Q: Which surface of the target does the binder cover? The target is an HTH HARE-type domain-containing protein from Planctomycetota, and the binder is a nanobody.

Target: MKTTKKNTKKQTSKKQTAKKPQAAKNVPAEPAKKMSGLDAAAKVLAEAGEPMNAKAIVETALAKGYWATGGKTPQGTLHAAMSREIVAKQDKSRFRKAARGMFELNR

Starting nanobody: QVQLVESGGGLVRPGGSLRLSCAASGSIDSSYSWGWYRQAPGKQRELVARIDSNGSTNYADSVKGRFTISRDNAKNAVYLQMNSLKPEDTAVYYCNALNSYYSPKIYWGQGTQVTVSS

Structure prediction before any mutation:
Amino acid sequence: MKTTKKNTKKQTSKKQTAKKPQAAKNVPAEPAKKMSGLDAAAKVLAEAGEPMNAKAIVETALAKGYWATGGKTPQGTLHAAMSREIVAKQDKSRFRKAARGMFELNR
Amino acid sequence: QVQLVESGGGLVRPGGSLRLSCAASGSIDSSYSWGWYRQAPGKQRELVARIDSNGSTNYADSVKGRFTISRDNAKNAVYLQMNSLKPEDTAVYYCNALNSYYSPKIYWGQGTQVTVSS
Repeated sequence: MKTTKKNTKKQTSKKQTAKKPQAAKNVPAEPAKKMSGLDAAAKVLAEAGEPMNAKAIVETALAKGYWATGGKTPQGTLHAAMSREIVAKQDKSRFRKAARGMFELNR
Repeated sequence: QVQLVESGGGLVRPGGSLRLSCAASGSIDSSYSWGWYRQAPGKQRELVARIDSNGSTNYADSVKGRFTISRDNAKNAVYLQMNSLKPEDTAVYYCNALNSYYSPKIYWGQGTQVTVSS
């Protein structure tokens, strides 16, 4: 008789649904793990350790799953966004240009 | 084609100084931008300093005030004067050169070891 298969229900074993994370708890959209295009670019550049153009950055960020975009020209959008940060933040920008069209981390 | 060769690395005590050199063989001109990078064991390669064709410089925060990048267009060379060295500066140092207007290719040196230790 000692069955180990007692159907110890895990009825909500899954959980905790009771928790029902019921959205009702005002929990912020917590699993928003996707990073912005600029955060993804910073991560790609940090891992590469060399200057990259915006196309290469986008391709790497998408391939590694750091970023998702629905835009038609994500490399142009990212280029413009990094350039705007450089102009606006200068020494505090995450980015700098190593040459025309080539970006790297500004640490 | 271009080859870059770094030199001047070595062992030095904390607080000491070293001057790194990087010279190009092959066709490279004053329109190129140069940079120094470093990679410590187990870490990603990071920018140390960069100098553009107009002589404007940029430095990593960790080296500002201690390191100075300079260039000599007549010799097709770039230098890194490293003062007040700390153990955390221990790494392989690489130079690169690029001009994306002419070509997207980045030329890299093979690296020179800098070790700061008692």

A: It covers strands and loops from target R96 to R107, plus the loop from G49 to P51. Binder Y37 and R50 meet target E104 through a hydrogen bond and a salt bridge, while CDR3 rests against target P51 and M102. Numbering is sequential along each chain, not by an antibody scheme. All structures and binding outcomes here are computed predictions, with no experimental measurement behind them.

Q: What does N58Y+S100G+Y101E do to the binder?

A: This candidate is predicted to strengthen binding and becomes the reference, the design that edits are made on and compared with. Y58 keeps the asparagine's contact with target R96 and adds hydrogen bonds to target N106 and the R107 backbone. G100 gives up serine's hydrogen bond to the backbone of target R100, but E101 forms a salt bridge with that arginine, which tyrosine only grazed. No single edit can take the credit.

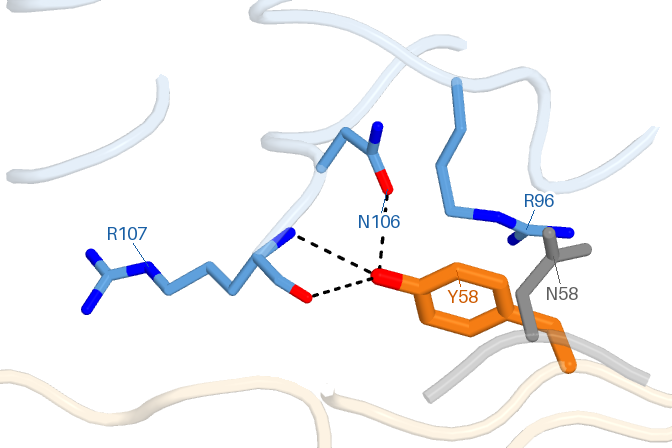
N58Y is shown with the old side chain in gray, the new one in orange, and target R96, N106 and R107 in blue. These views use one predicted model apiece and draw its polar contacts as dashes; a bond that most other predictions lack is treated as absent in the text.

Q: How about L98V?

A: It is expected to reduce affinity. Leucine lies against target P51 and M102, whereas with valine the binder sits differently and this residue only brushes target Q90. The shorter side chain probably fills that hydrophobic patch less well.

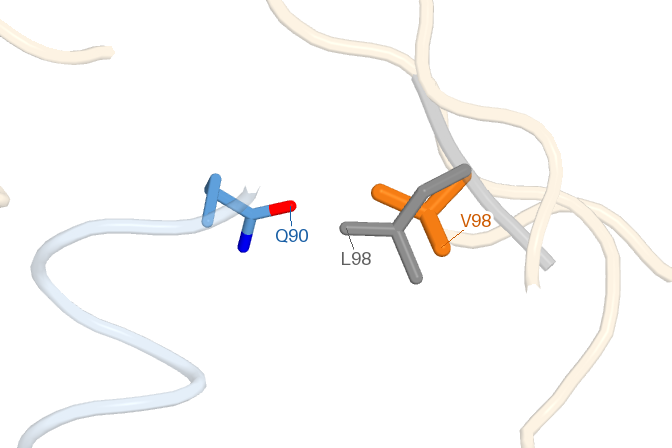
L98V is shown near target Q90, with the old binder superposed on the new pose.

Q: And G100E?

A: It is predicted to be strongly deleterious. Glycine lightly touches target A99, R100 and M102. With glutamate the binder has no reliable placement, so crowding is only a possible explanation.

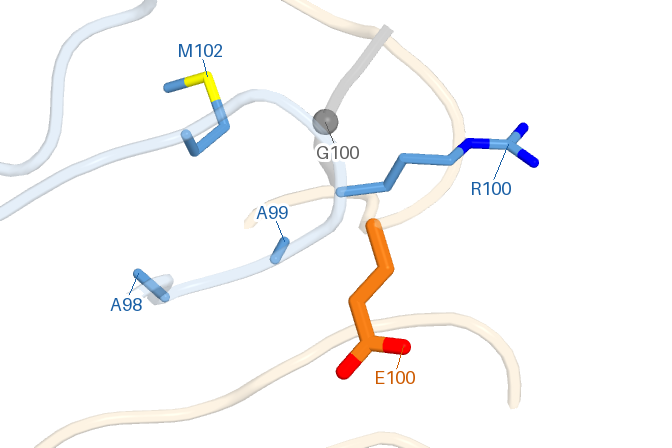
G100E is overlaid on the earlier pose beside target A98, A99, R100 and M102.

Q: What happens with Y58D+G100Y+P104F?

A: The combination is predicted to weaken binding greatly, leaving no dependable pose. It removes the tyrosine that meets target R96, N106 and R107 and puts two large rings near target M102. Any of these edits could be responsible.

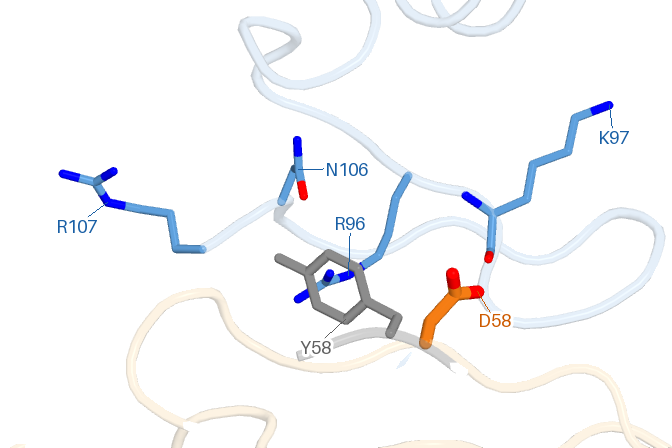
Y58D is shown with target R96, K97, N106 and R107.

Q: And Y58E+G100L+P104L, at the same positions?

A: This too is expected to reduce affinity sharply. The binder's position is uncertain, so no new contacts can be described. Both candidates give up Y58, a flexible glycine and a proline resting on target M102, and those losses cannot be separated.

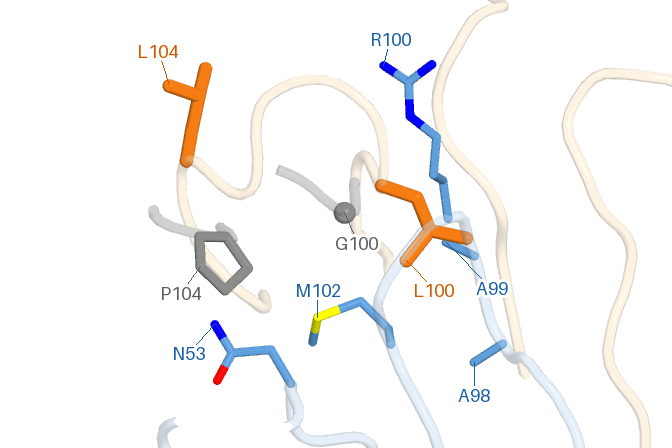
G100L+P104L is overlaid on the earlier pose near target N53, A98, A99, R100 and M102.

Q: What does S33E do in CDR1?

A: It is predicted to be highly deleterious. Serine hydrogen-bonds to the backbone of target A98, and with glutamate no clear binding mode emerges. A small hydroxyl plausibly fits there better than a long, charged side chain.

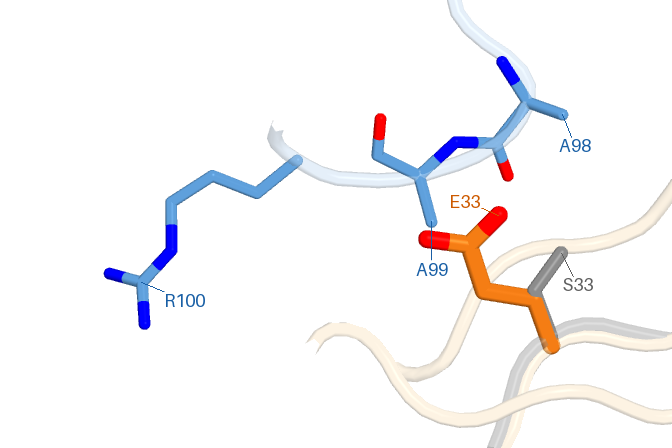
S33E is superposed on the earlier pose beside target A98, A99 and R100.

Q: How does R50S+L98I+E101I fare?

A: It is predicted to weaken binding severely, and the complex is too uncertain to interpret. The edits remove the side chains that form salt bridges with target E104 and R100, and reshape the one against target P51 and M102.

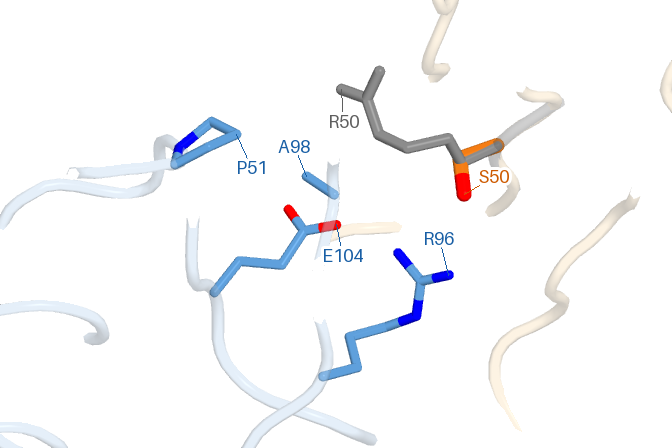
R50S is overlaid on the earlier pose with target P51, R96, A98 and E104.

Q: What about L98P?

A: Proline is expected to reduce affinity greatly. Leucine's packing against target P51 and M102 gives way to no trustworthy arrangement. Proline has less reach and may also distort the base of CDR3.

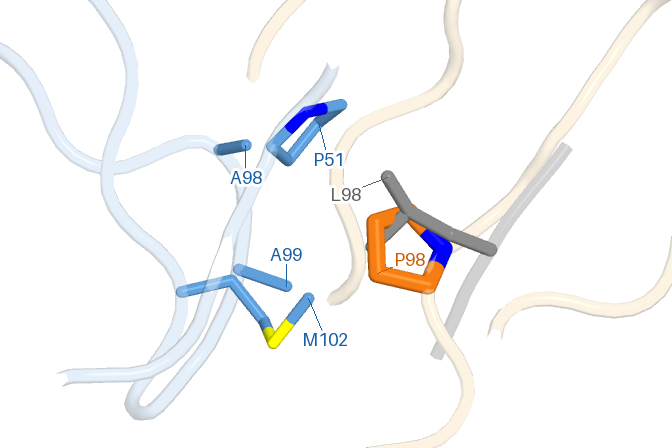
L98P is shown with target P51, A98, A99 and M102.

Q: What comes of G100D?

A: It is expected to enhance affinity, and this candidate becomes the reference. Aspartate rests against target R100, which glycine only skimmed. Neighbouring binder E101 gains backbone hydrogen bonds with target N53 and R100 and touches target G101, although binder I106 loses target M102. Since glutamate fares so differently, charge alone is an unlikely explanation, and aspartate's shorter length probably matters.

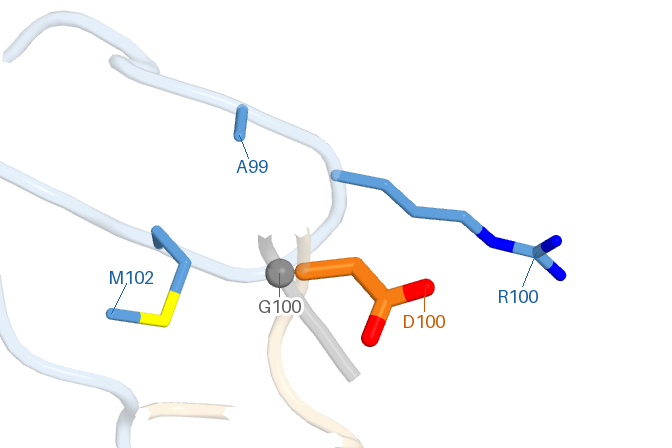
G100D is shown with target A99, R100 and M102.

Q: And S33R+Y58V+L98A?

A: Together they are predicted to be very deleterious, with no reliable docking. They replace the serine bonded to target A98, the tyrosine bonded to target N106 and R107, and the leucine covering target P51, A99 and M102. Each edit's share is unknown.

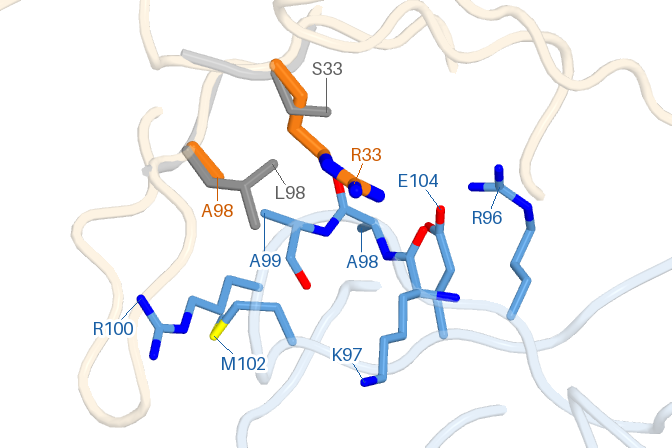
L98A+S33R is overlaid on the earlier pose near target R96 to R100, M102 and E104.

Q: What does R50K do?

A: It is predicted to weaken binding greatly. Arginine lies against target A98 and pairs with target E104, despite the like charge of target R96 nearby. Lysine keeps the charge but yields no convincing pose, suggesting that arginine's reach or its broad guanidinium group matters.

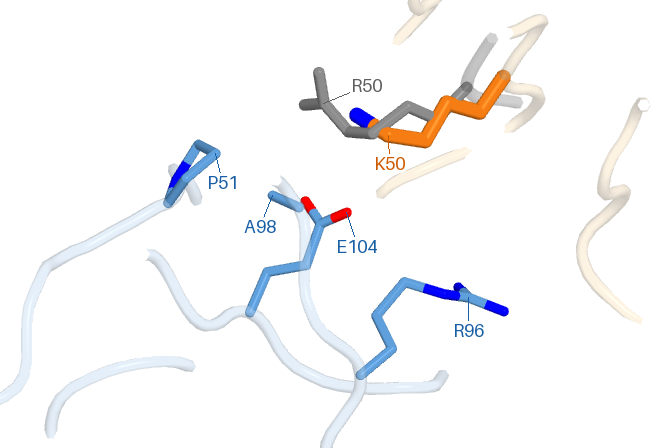
R50K is shown with target P51, R96, A98 and E104.

Q: How about R50V+D100Y+E101S?

A: This candidate is expected to reduce affinity steeply, and its placement is unresolved. It removes the arginine paired with target E104 and both acidic residues beside target R100. Losing binder R50 might suffice, judging by R50K.

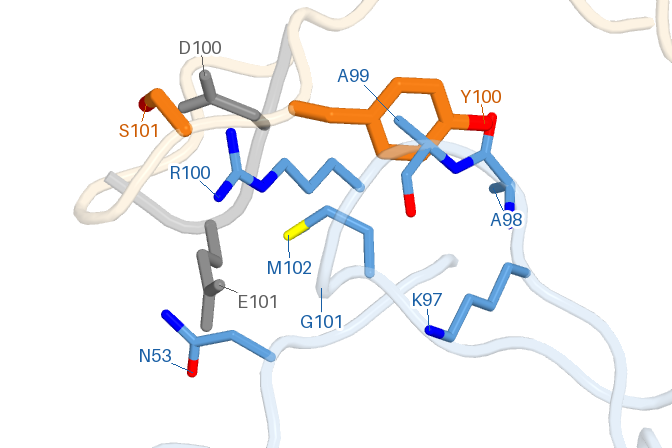
D100Y+E101S is superposed on the earlier pose near target N53 and K97 to M102.

Q: What about D52L in CDR2?

A: It is predicted to be beneficial and is carried into the reference. Aspartate makes no lasting contact, whereas leucine settles against target A98, a sensible nonpolar pairing. Binder Y37 also gains packing against target G49, E50 and P51, and binder R50 no longer sits close to target R96. Binder Y58 trades its hydrogen bonds with target N106 and R107 for ones with E104 and the K97 backbone.

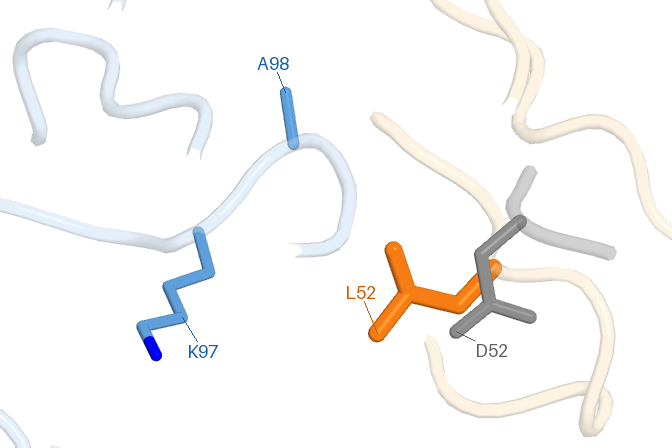
D52L is shown with target K97 and A98.

Q: What does L98V do on this reference?

A: It is again predicted to weaken binding. Valine keeps target P51 and M102 but misses A98 and A99, which leucine now reaches. Binder Y37 also loses its packing on target G49 to P51, and hydrogen bonds gained elsewhere apparently do not compensate.

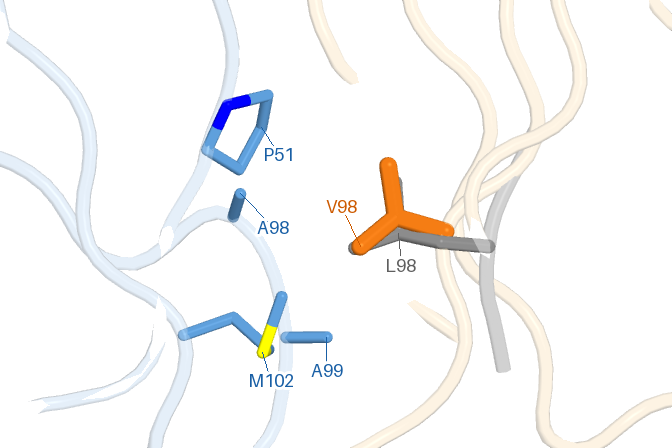
L98V is shown with target P51, A98, A99 and M102.

Q: And the reversal D100G?

A: It is expected to reduce affinity greatly. Aspartate's packing against target R100 dwindles to glancing contacts with A99, R100 and M102, and binder Y37 loses its hold on target G49 to P51. This single edit supports a contribution from the aspartate itself.

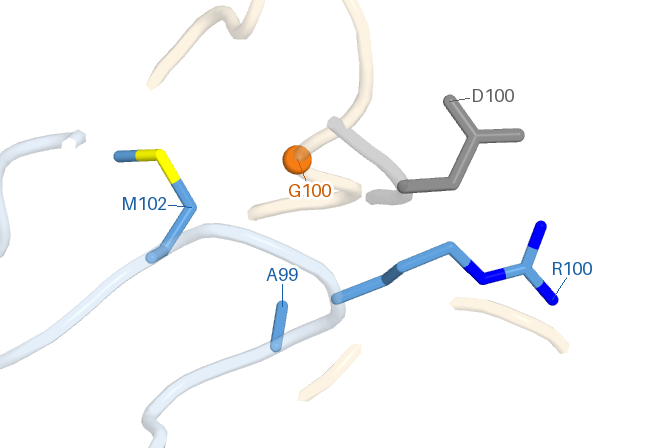
D100G is shown with target A99, R100 and M102.

Q: How does E101L turn out?

A: It is predicted to be strongly deleterious. In this reference glutamate only grazes target R100, as does leucine, so the contacts do not explain the result. Lost attraction between opposite charges is one possibility.

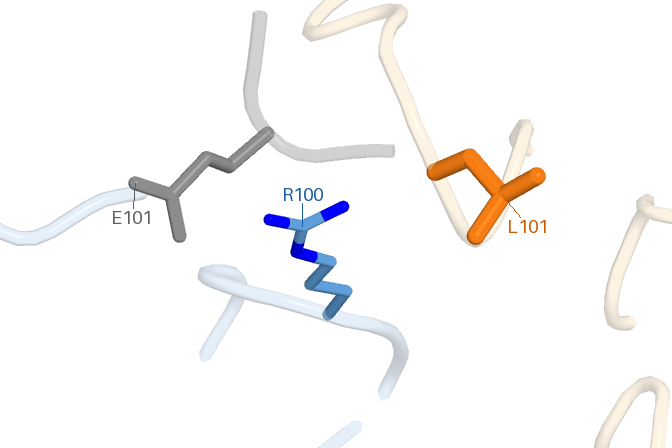
E101L is shown near target R100, with the old binder superposed on the new pose.

Q: What happens with R50H+Y58F+L98F?

A: These edits are predicted to weaken binding sharply, leaving no credible pose. Histidine is poorly suited to replace the salt bridge to target E104, F58 lacks tyrosine's hydrogen-bonding hydroxyl, and F98 may fit badly against target P51 and M102. Their effects are not separated.

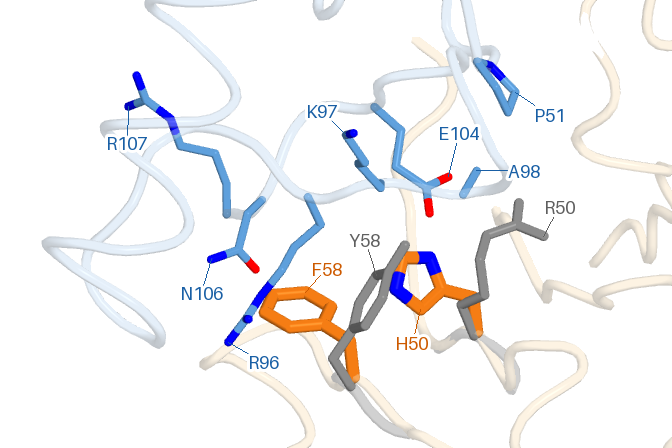
Y58F+R50H is overlaid on the earlier pose near target residues including R96, K97, A98 and E104.

Q: And L52T+Y58G+D100T?

A: It is expected to reduce affinity greatly. The binder shifts: T52 hardly reaches target A98, and G58 only brushes target R96, losing tyrosine's bonds to K97 and E104. T100 still lies against target R100, but binder Y37 loses its packing on target G49 to P51. The reduced contact probably contributes.

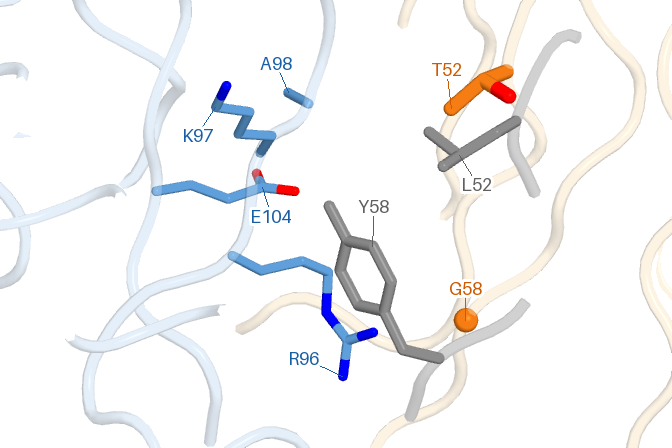
Y58G+L52T is shown with target R96, K97, A98 and E104.

Q: Which design is best overall?

A: The one carrying D52L+N58Y+S100D+Y101E relative to the start. These edits together are predicted to strengthen binding greatly, and the interface is modelled with confidence.

Final nanobody: QVQLVESGGGLVRPGGSLRLSCAASGSIDSSYSWGWYRQAPGKQRELVARILSNGSTYYADSVKGRFTISRDNAKNAVYLQMNSLKPEDTAVYYCNALNDEYSPKIYWGQGTQVTVSS

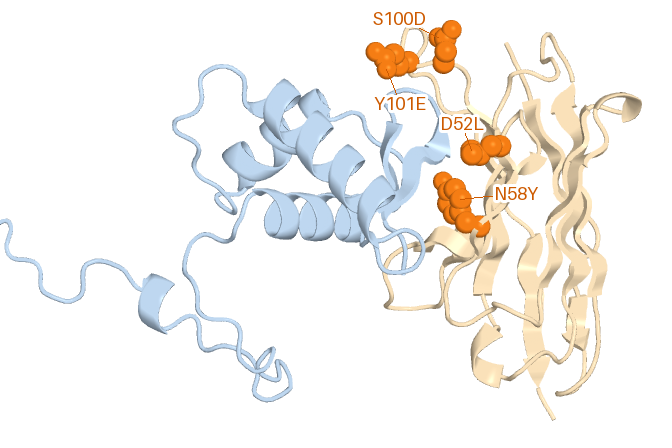
The whole final complex is shown with the target in pale blue, the binder in pale orange, and side chains that differ from the start as orange spheres.

Q: What does this target want from a binder?

A: The predictions favor polar partners for target E104, surrounded by closely fitted packing. Binder R50 supplies the salt bridge, while tyrosines at 37 and 58 add hydrogen bonds and aromatic surface. Leucine at binder 98 covers target P51, A98, A99 and M102, helped by binder I106, and target A98 also takes a leucine at binder 52 and a small hydrogen-bonding serine at 33. Near target R100, the favored binder residues are a short aspartate at 100 and a glutamate at 101.

The predictions disfavor lysine at binder 50, valine or proline at 98, glutamate at 33 or 100, a return to glycine at 100, and leucine at 101. Matching charge or hydrophobicity appears insufficient on this surface unless side-chain length and shape also fit.